# Mutating a minibinder against Minor structural protein

The target is Minor structural protein: MGHTVGNGQCYAASAEYSGYLGGCGLGAGTKYGFSHVVGDTSSAADIGSSYDWKAVGWKVIFNPSYNQLVTGAIVNIKRGGQWGTGWTVDAVYGHTGIIYGLSGGKIQTYEQNAEQGQIIAKYNRIYFNSSIASIVIPPK

The starting binder is: QSLREAFEEFRRSGSPEAFERFGRLFDRFLESPIESPEDEEDSKNFMLYIAYAIHYLRRGLPF

Here is the predicted structure of the unmutated complex.
Amino acid sequence: MGHTVGNGQCYAASAEYSGYLGGCGLGAGTKYGFSHVVGDTSSAADIGSSYDWKAVGWKVIFNPSYNQLVTGAIVNIKRGGQWGTGWTVDAVYGHTGIIYGLSGGKIQTYEQNAEQGQIIAKYNRIYFNSSIASIVIPPK
Amino acid sequence: QSLREAFEEFRRSGSPEAFERFGRLFDRFLESPIESPEDEEDSKNFMLYIAYAIHYLRRGLPF
Repeated sequence: MGHTVGNGQCYAASAEYSGYLGGCGLGAGTKYGFSHVVGDTSSAADIGSSYDWKAVGWKVIFNPSYNQLVTGAIVNIKRGGQWGTGWTVDAVYGHTGIIYGLSGGKIQTYEQNAEQGQIIAKYNRIYFNSSIASIVIPPK
Repeated sequence: QSLREAFEEFRRSGSPEAFERFGRLFDRFLESPIESPEDEEDSKNFMLYIAYAIHYLRRGLPF
């Protein structure tokens, strides 16, 4: 039960989001094939470095502090990083999602292929200082 | 009013009232099973709806 984007992987949600906003094409079974690729596209953890986001007007912040996080950013979690109470993301692929809120010292996200399976759902994530590899921020 | 119609009104007008109507329908849709061809179409547009909603919210923020 629920709503599934593309191939059901976390990457697919970020791919459609990026595509609709004129970002890099992230593939993942969406209608937005790969574009602006400059690195390995197999891991969500590497989304900030695998694409030339600057070429499409997006900003990348690596290893961001909480105060650097921005509503509307795609957030990319390190391989094996802590992402929520008691959840460690995939050690090979990491994880990705979309920030829709920043309150209470937490991060409100839409994510796919997380604790609720291959459906888009809302999460309220605890910020862990070393868990986030990057955020990519669309222009206003 | 359907979710798609509310989205199009929101997209066209950009008004807070249209955003609120769209938002209520979207939140209901998020929690509902896919039961019809119309639901399937809205599900294909799920991230589009999210992207427009977030972008609208960012316009009112200081950053």

All structures and binding effects here are computed predictions, not measurements.

1. F29→Y + A51→Q changes binder F29, which lies against target H3 and forms a backbone hydrogen bond to it, and binder A51, which touches target Y17 and L21. Relative to the parent sequence (the best design so far), the pair weakens the predicted association and is dropped. No reliable binding pose emerges, so the cause is unclear.

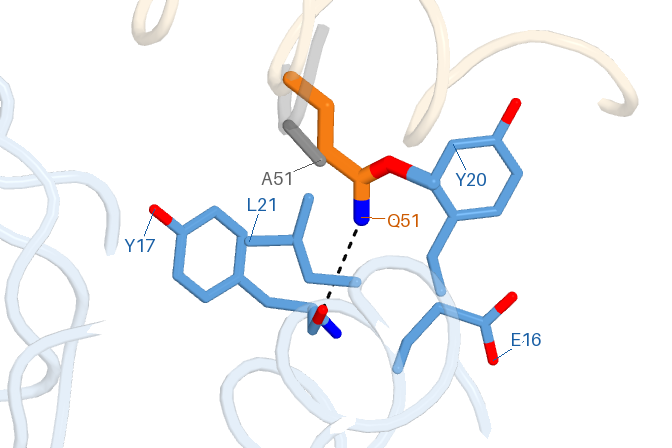
A51→Q, with the old side chain gray, the new one orange, and target E16, Y17, Y20 and L21 blue. These views use one predicted model apiece and draw its polar contacts as dashes; some don't hold up in repeat predictions, and the text doesn't count them.

2. D27→E + M47→F alters a salt bridge to target K122 and a methionine nestled among target V5, A13, E16, Y17, Y20 and I120. The predicted effect is unfavorable, and the parent sequence stays. The variant cannot be placed with confidence. A rigid ring may fit poorly where flexible methionine sat, though either mutation could be responsible.

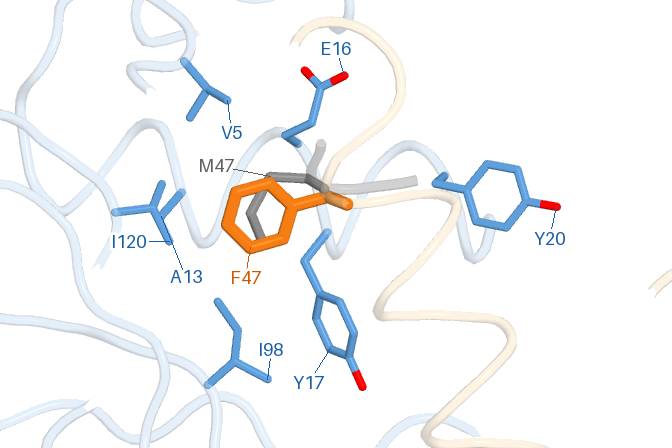
M47→F among target V5, A13, E16, Y17, Y20 and I120.

3. F63→L replaces the binder's last residue, which touches target V70 and hydrogen-bonds through the backbone to target K140. The computed outcome is flat, and the variant is not kept. Leucine makes no lasting contact, suggesting that the old ones contribute little.

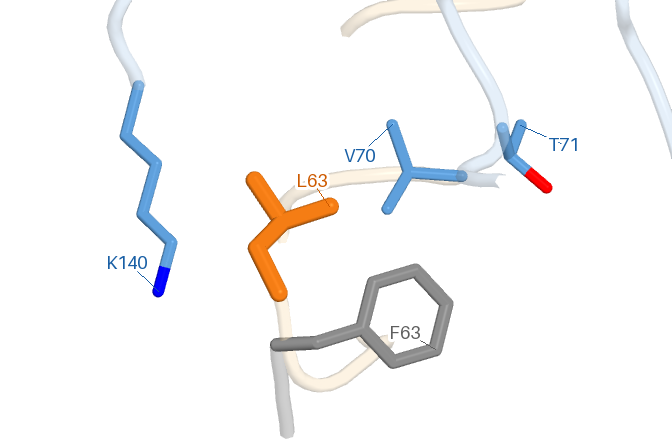
F63→L near target V70, T71 and K140.

4. R58→M, in helix 3, replaces an arginine that hydrogen-bonds to the backbone of target T71 and P138. The predicted association is essentially unaltered, so arginine stays. Methionine rests against target T71, G72 and P138, perhaps making up in packing what it loses in hydrogen bonds.

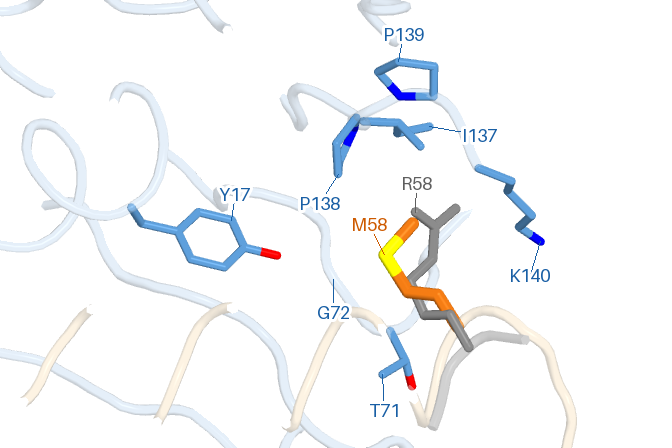
R58→M beside target T71, G72 and P138.

5. I54→T + R58→W changes that arginine and an isoleucine lying against target Y100. The predicted effect is neutral, and neither is kept. T54 hydrogen-bonds to target Y17 and touches target Y100 and Y110, while W58 meets target V70, I137 and K140 and bonds to the P138 backbone. New contacts apparently only balance old ones.

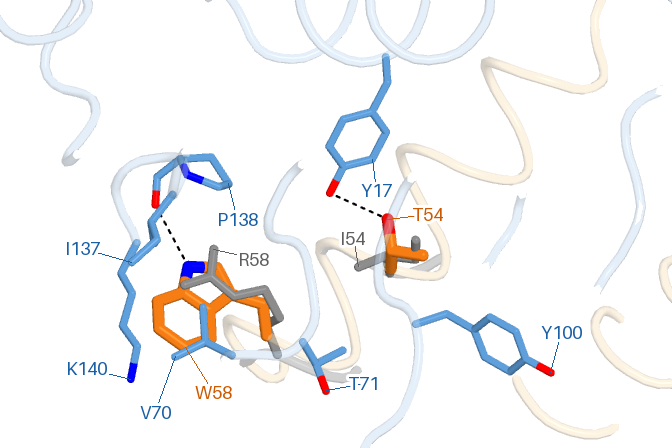
I54→T + R58→W with target Y17, V70, Y100, I137, P138 and K140.

6. F63→W enlarges the terminal ring beside target V70. The computed outcome is level with the parent sequence, which stands. Tryptophan finds no stable partner, again suggesting that this position contributes little here.

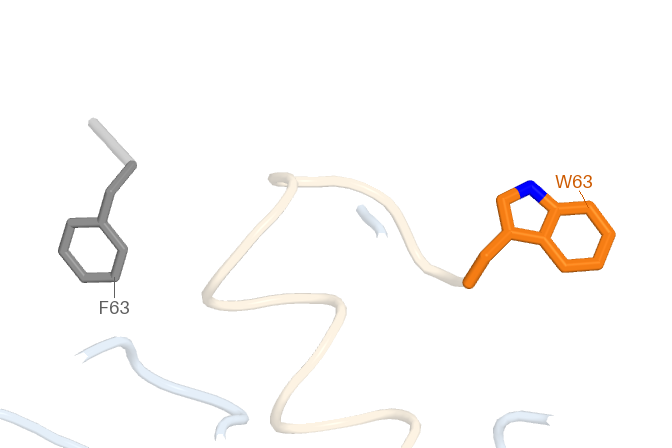
F63→W, with the old binder overlaid on the new pose and no target residue close enough to draw.

7. L61→N replaces a loop leucine that only grazes target T71. The predicted association hardly changes, and leucine stays. Asparagine makes no persistent contact, but there is probably little to lose.

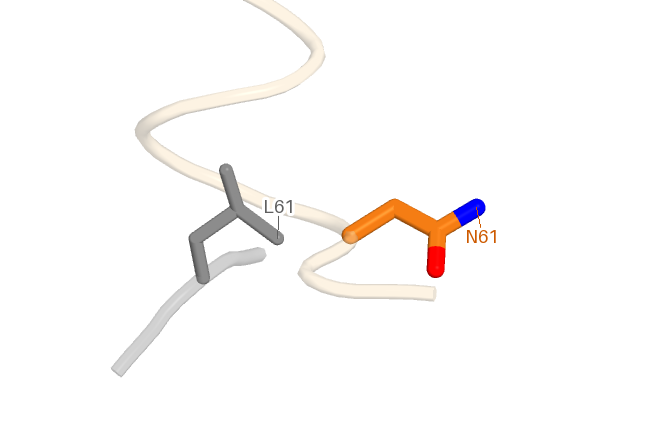
L61→N, with the old binder overlaid on the new pose and no target residue within drawing range.

8. F46→L shrinks a helix 3 side chain that sits against target H3 and I120. The predicted effect is strongly favorable, and this variant becomes the parent sequence. Leucine keeps both partners, while binder L61 gains a backbone hydrogen bond to target K140 and binder A51 loses target L21. The smaller side chain may let the helix seat better, although the contacts alone do not explain so large a gain.

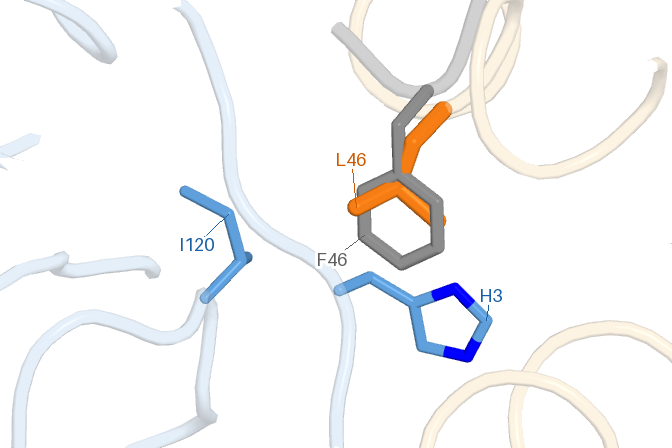
F46→L beside target H3 and I120.

9. F26→V removes a helix 2 ring that touches target Y110. The computed outcome is negative, so phenylalanine stays. Valine still reaches that tyrosine, but contacts shift elsewhere, with binder M47 and I54 both losing target Y17. The ring's bulk may help position the helices.

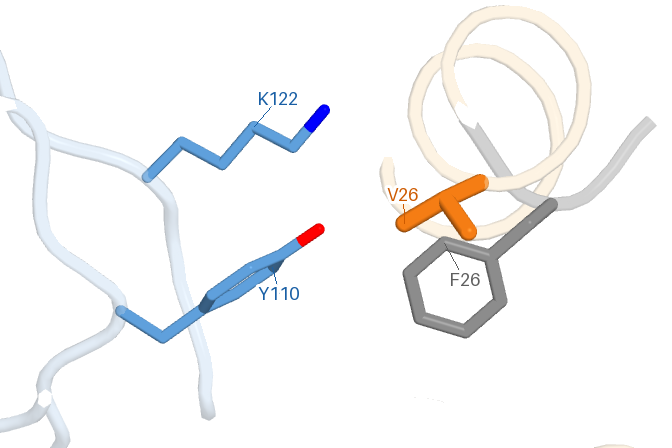
F26→V near target Y110 and K122.

10. A51→M + R58→K changes the alanine against target Y17 and the arginine bonded to target T71 and P138. The pair greatly weakens the predicted association and is discarded. M51 meets target Y20 and L21, and K58 bonds to the backbone of target K140. Binder L30, L46 and M47 lose target I120, H3 and V5, respectively. Bulk at position 51 may displace the helix, but its role is not isolated.

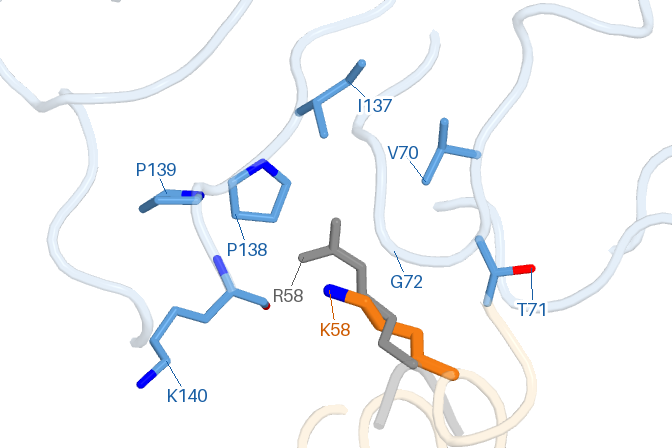
R58→K with target T71, P138 and K140.

11. P33→M + R58→T changes the same arginine and a loop proline touching target M1. The predicted effect is unfavorable, and both are dropped. M33 retains that contact, while T58 touches target T71 without arginine's hydrogen bonds. Threonine may be too short to compensate, or the loop may need proline's rigidity.

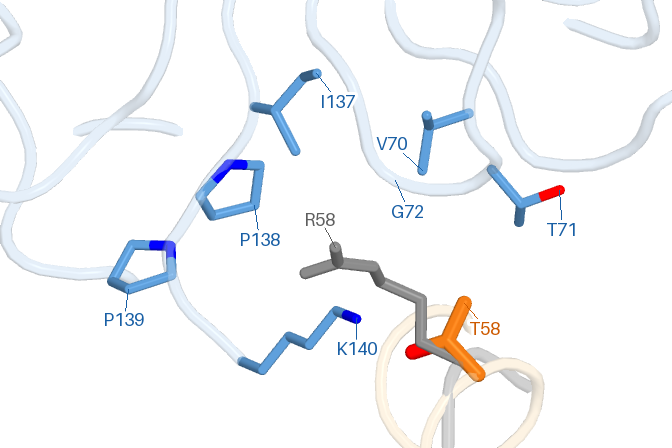
R58→T near target T71, G72 and P138.

12. I50→L + L61→N alters an isoleucine against target Y110 and a leucine that now contacts target T71 and K140. The computed outcome is negative, leaving the parent sequence in place. L50 keeps its partner, but N61 disengages and binder F63 loses its bond to target K140. Since L61→N was neutral earlier, shape at position 50 may matter, though the parent sequence has since changed.

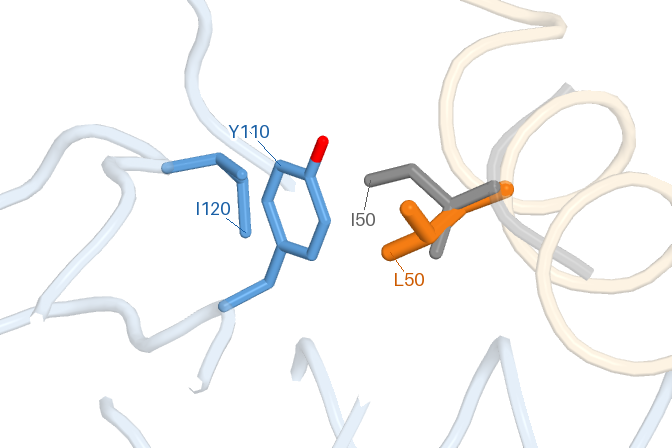
I50→L beside target Y110 and I120.

13. R59→N replaces a helix 3 arginine with no lasting target contact. It strengthens the predicted association and is carried forward. N59 just brushes target K140, binder F63 gains target L21, and binder L61 releases target T71 and K140. Removing a positive charge near that lysine may help.

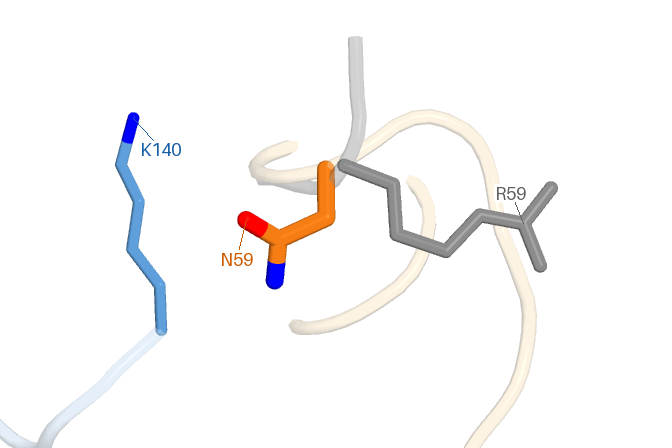
R59→N near target K140.

14. K44→E + L48→K changes helix 3 residues that skim target E16 and lean on target Y20, respectively. The predicted effect is neutral, and neither is kept. E44 has no regular partner, while K48 still meets the tyrosine, probably through its hydrocarbon stem.

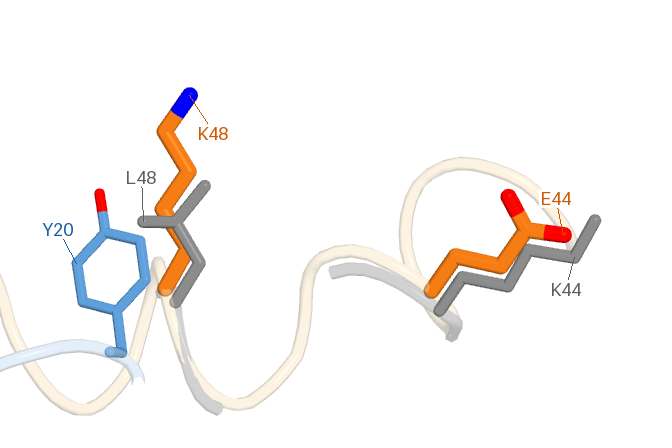
K44→E + L48→K with target Y20.

15. S43→Q + M47→N changes a serine hydrogen-bonded to target H3 and the methionine among target V5, A13, E16, Y17 and I120. The computed outcome is strongly negative, and the pair is rejected. Q43 keeps the bond and adds one to the backbone of target T4, but N47 engages only target E16. Lost nonpolar packing is a plausible cause, though neither mutation is tested alone.

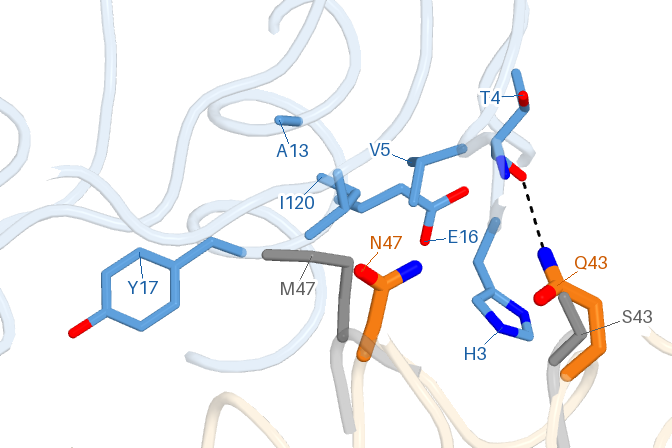
S43→Q + M47→N among target H3, T4, V5, A13, E16, Y17 and I120.

16. L61→K + F63→L changes a leucine now without a steady partner and a phenylalanine touching target L21. The pair strengthens the predicted association and enters the parent sequence. K61 remains unengaged and L63 keeps the same partner, so the contacts do not explain the gain.

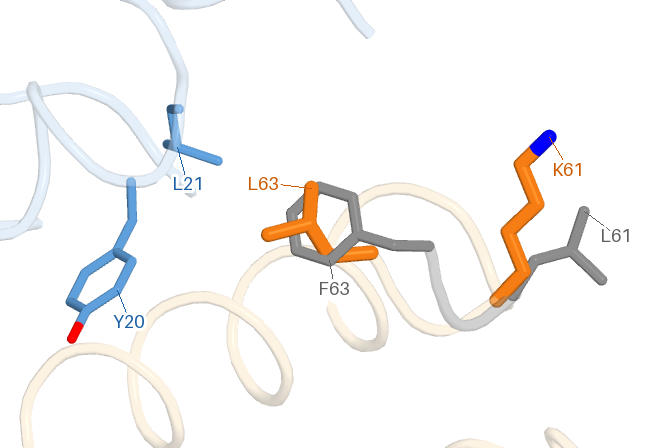
L61→K + F63→L with target Y20 and L21.

17. D27→G + I50→R removes the salt bridge to target K122 and replaces the isoleucine against target Y110. The predicted effect is strongly unfavorable, and the variant is discarded. No dependable pose results. The lost charge pair, a helix loosened by glycine, or a buried arginine could each contribute.

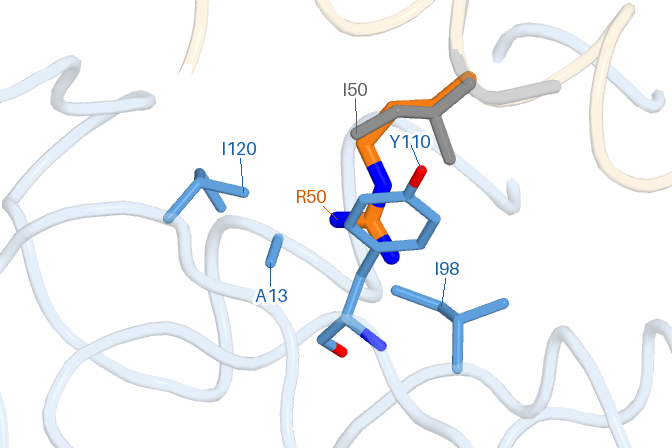
I50→R overlaid on the earlier design's pose, with target A13, I98, Y110 and I120.

The best design overall carries F46→L + R59→N + L61→K + F63→L and is predicted to bind far better than the start: QSLREAFEEFRRSGSPEAFERFGRLFDRFLESPIESPEDEEDSKNLMLYIAYAIHYLRNGKPL

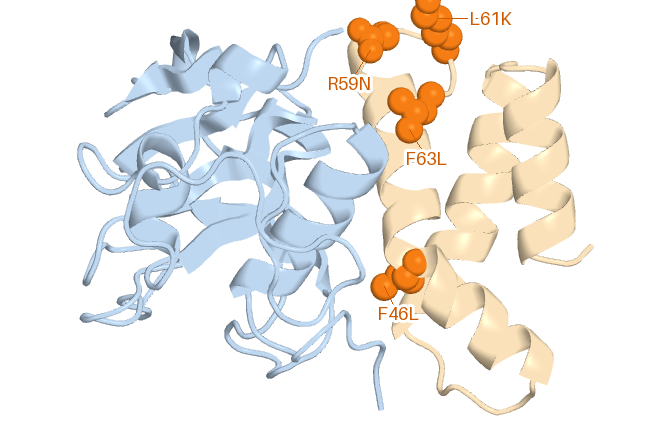
The final complex, with the target pale blue, the binder pale orange, and side chains that differ from the start as orange spheres.

The predictions favor a nonpolar face on binder helix 3. It has leucine rather than phenylalanine at 46 against target H3 and I120, and methionine at 47 among target V5, A13, Y17, Y20 and I120. A small alanine at 51 faces target Y17, and isoleucines at 50 and 54 cover target Y110 and Y100. Around this face, binder F26 and L30 meet target Y110, binder D27 pairs with target K122, and binder F29, S32 and S43 hydrogen-bond to target H3.

Toward the binder's end, the predictions favor asparagine over arginine at 59, and K61 together with L63. Position 58 tolerates long or large side chains beside target P138. Shrinking binder F26 to valine is disfavored. On the less certain evidence of paired mutations, so are bulk at 51, aromatic or polar residues at 47, and replacement of D27 or I50.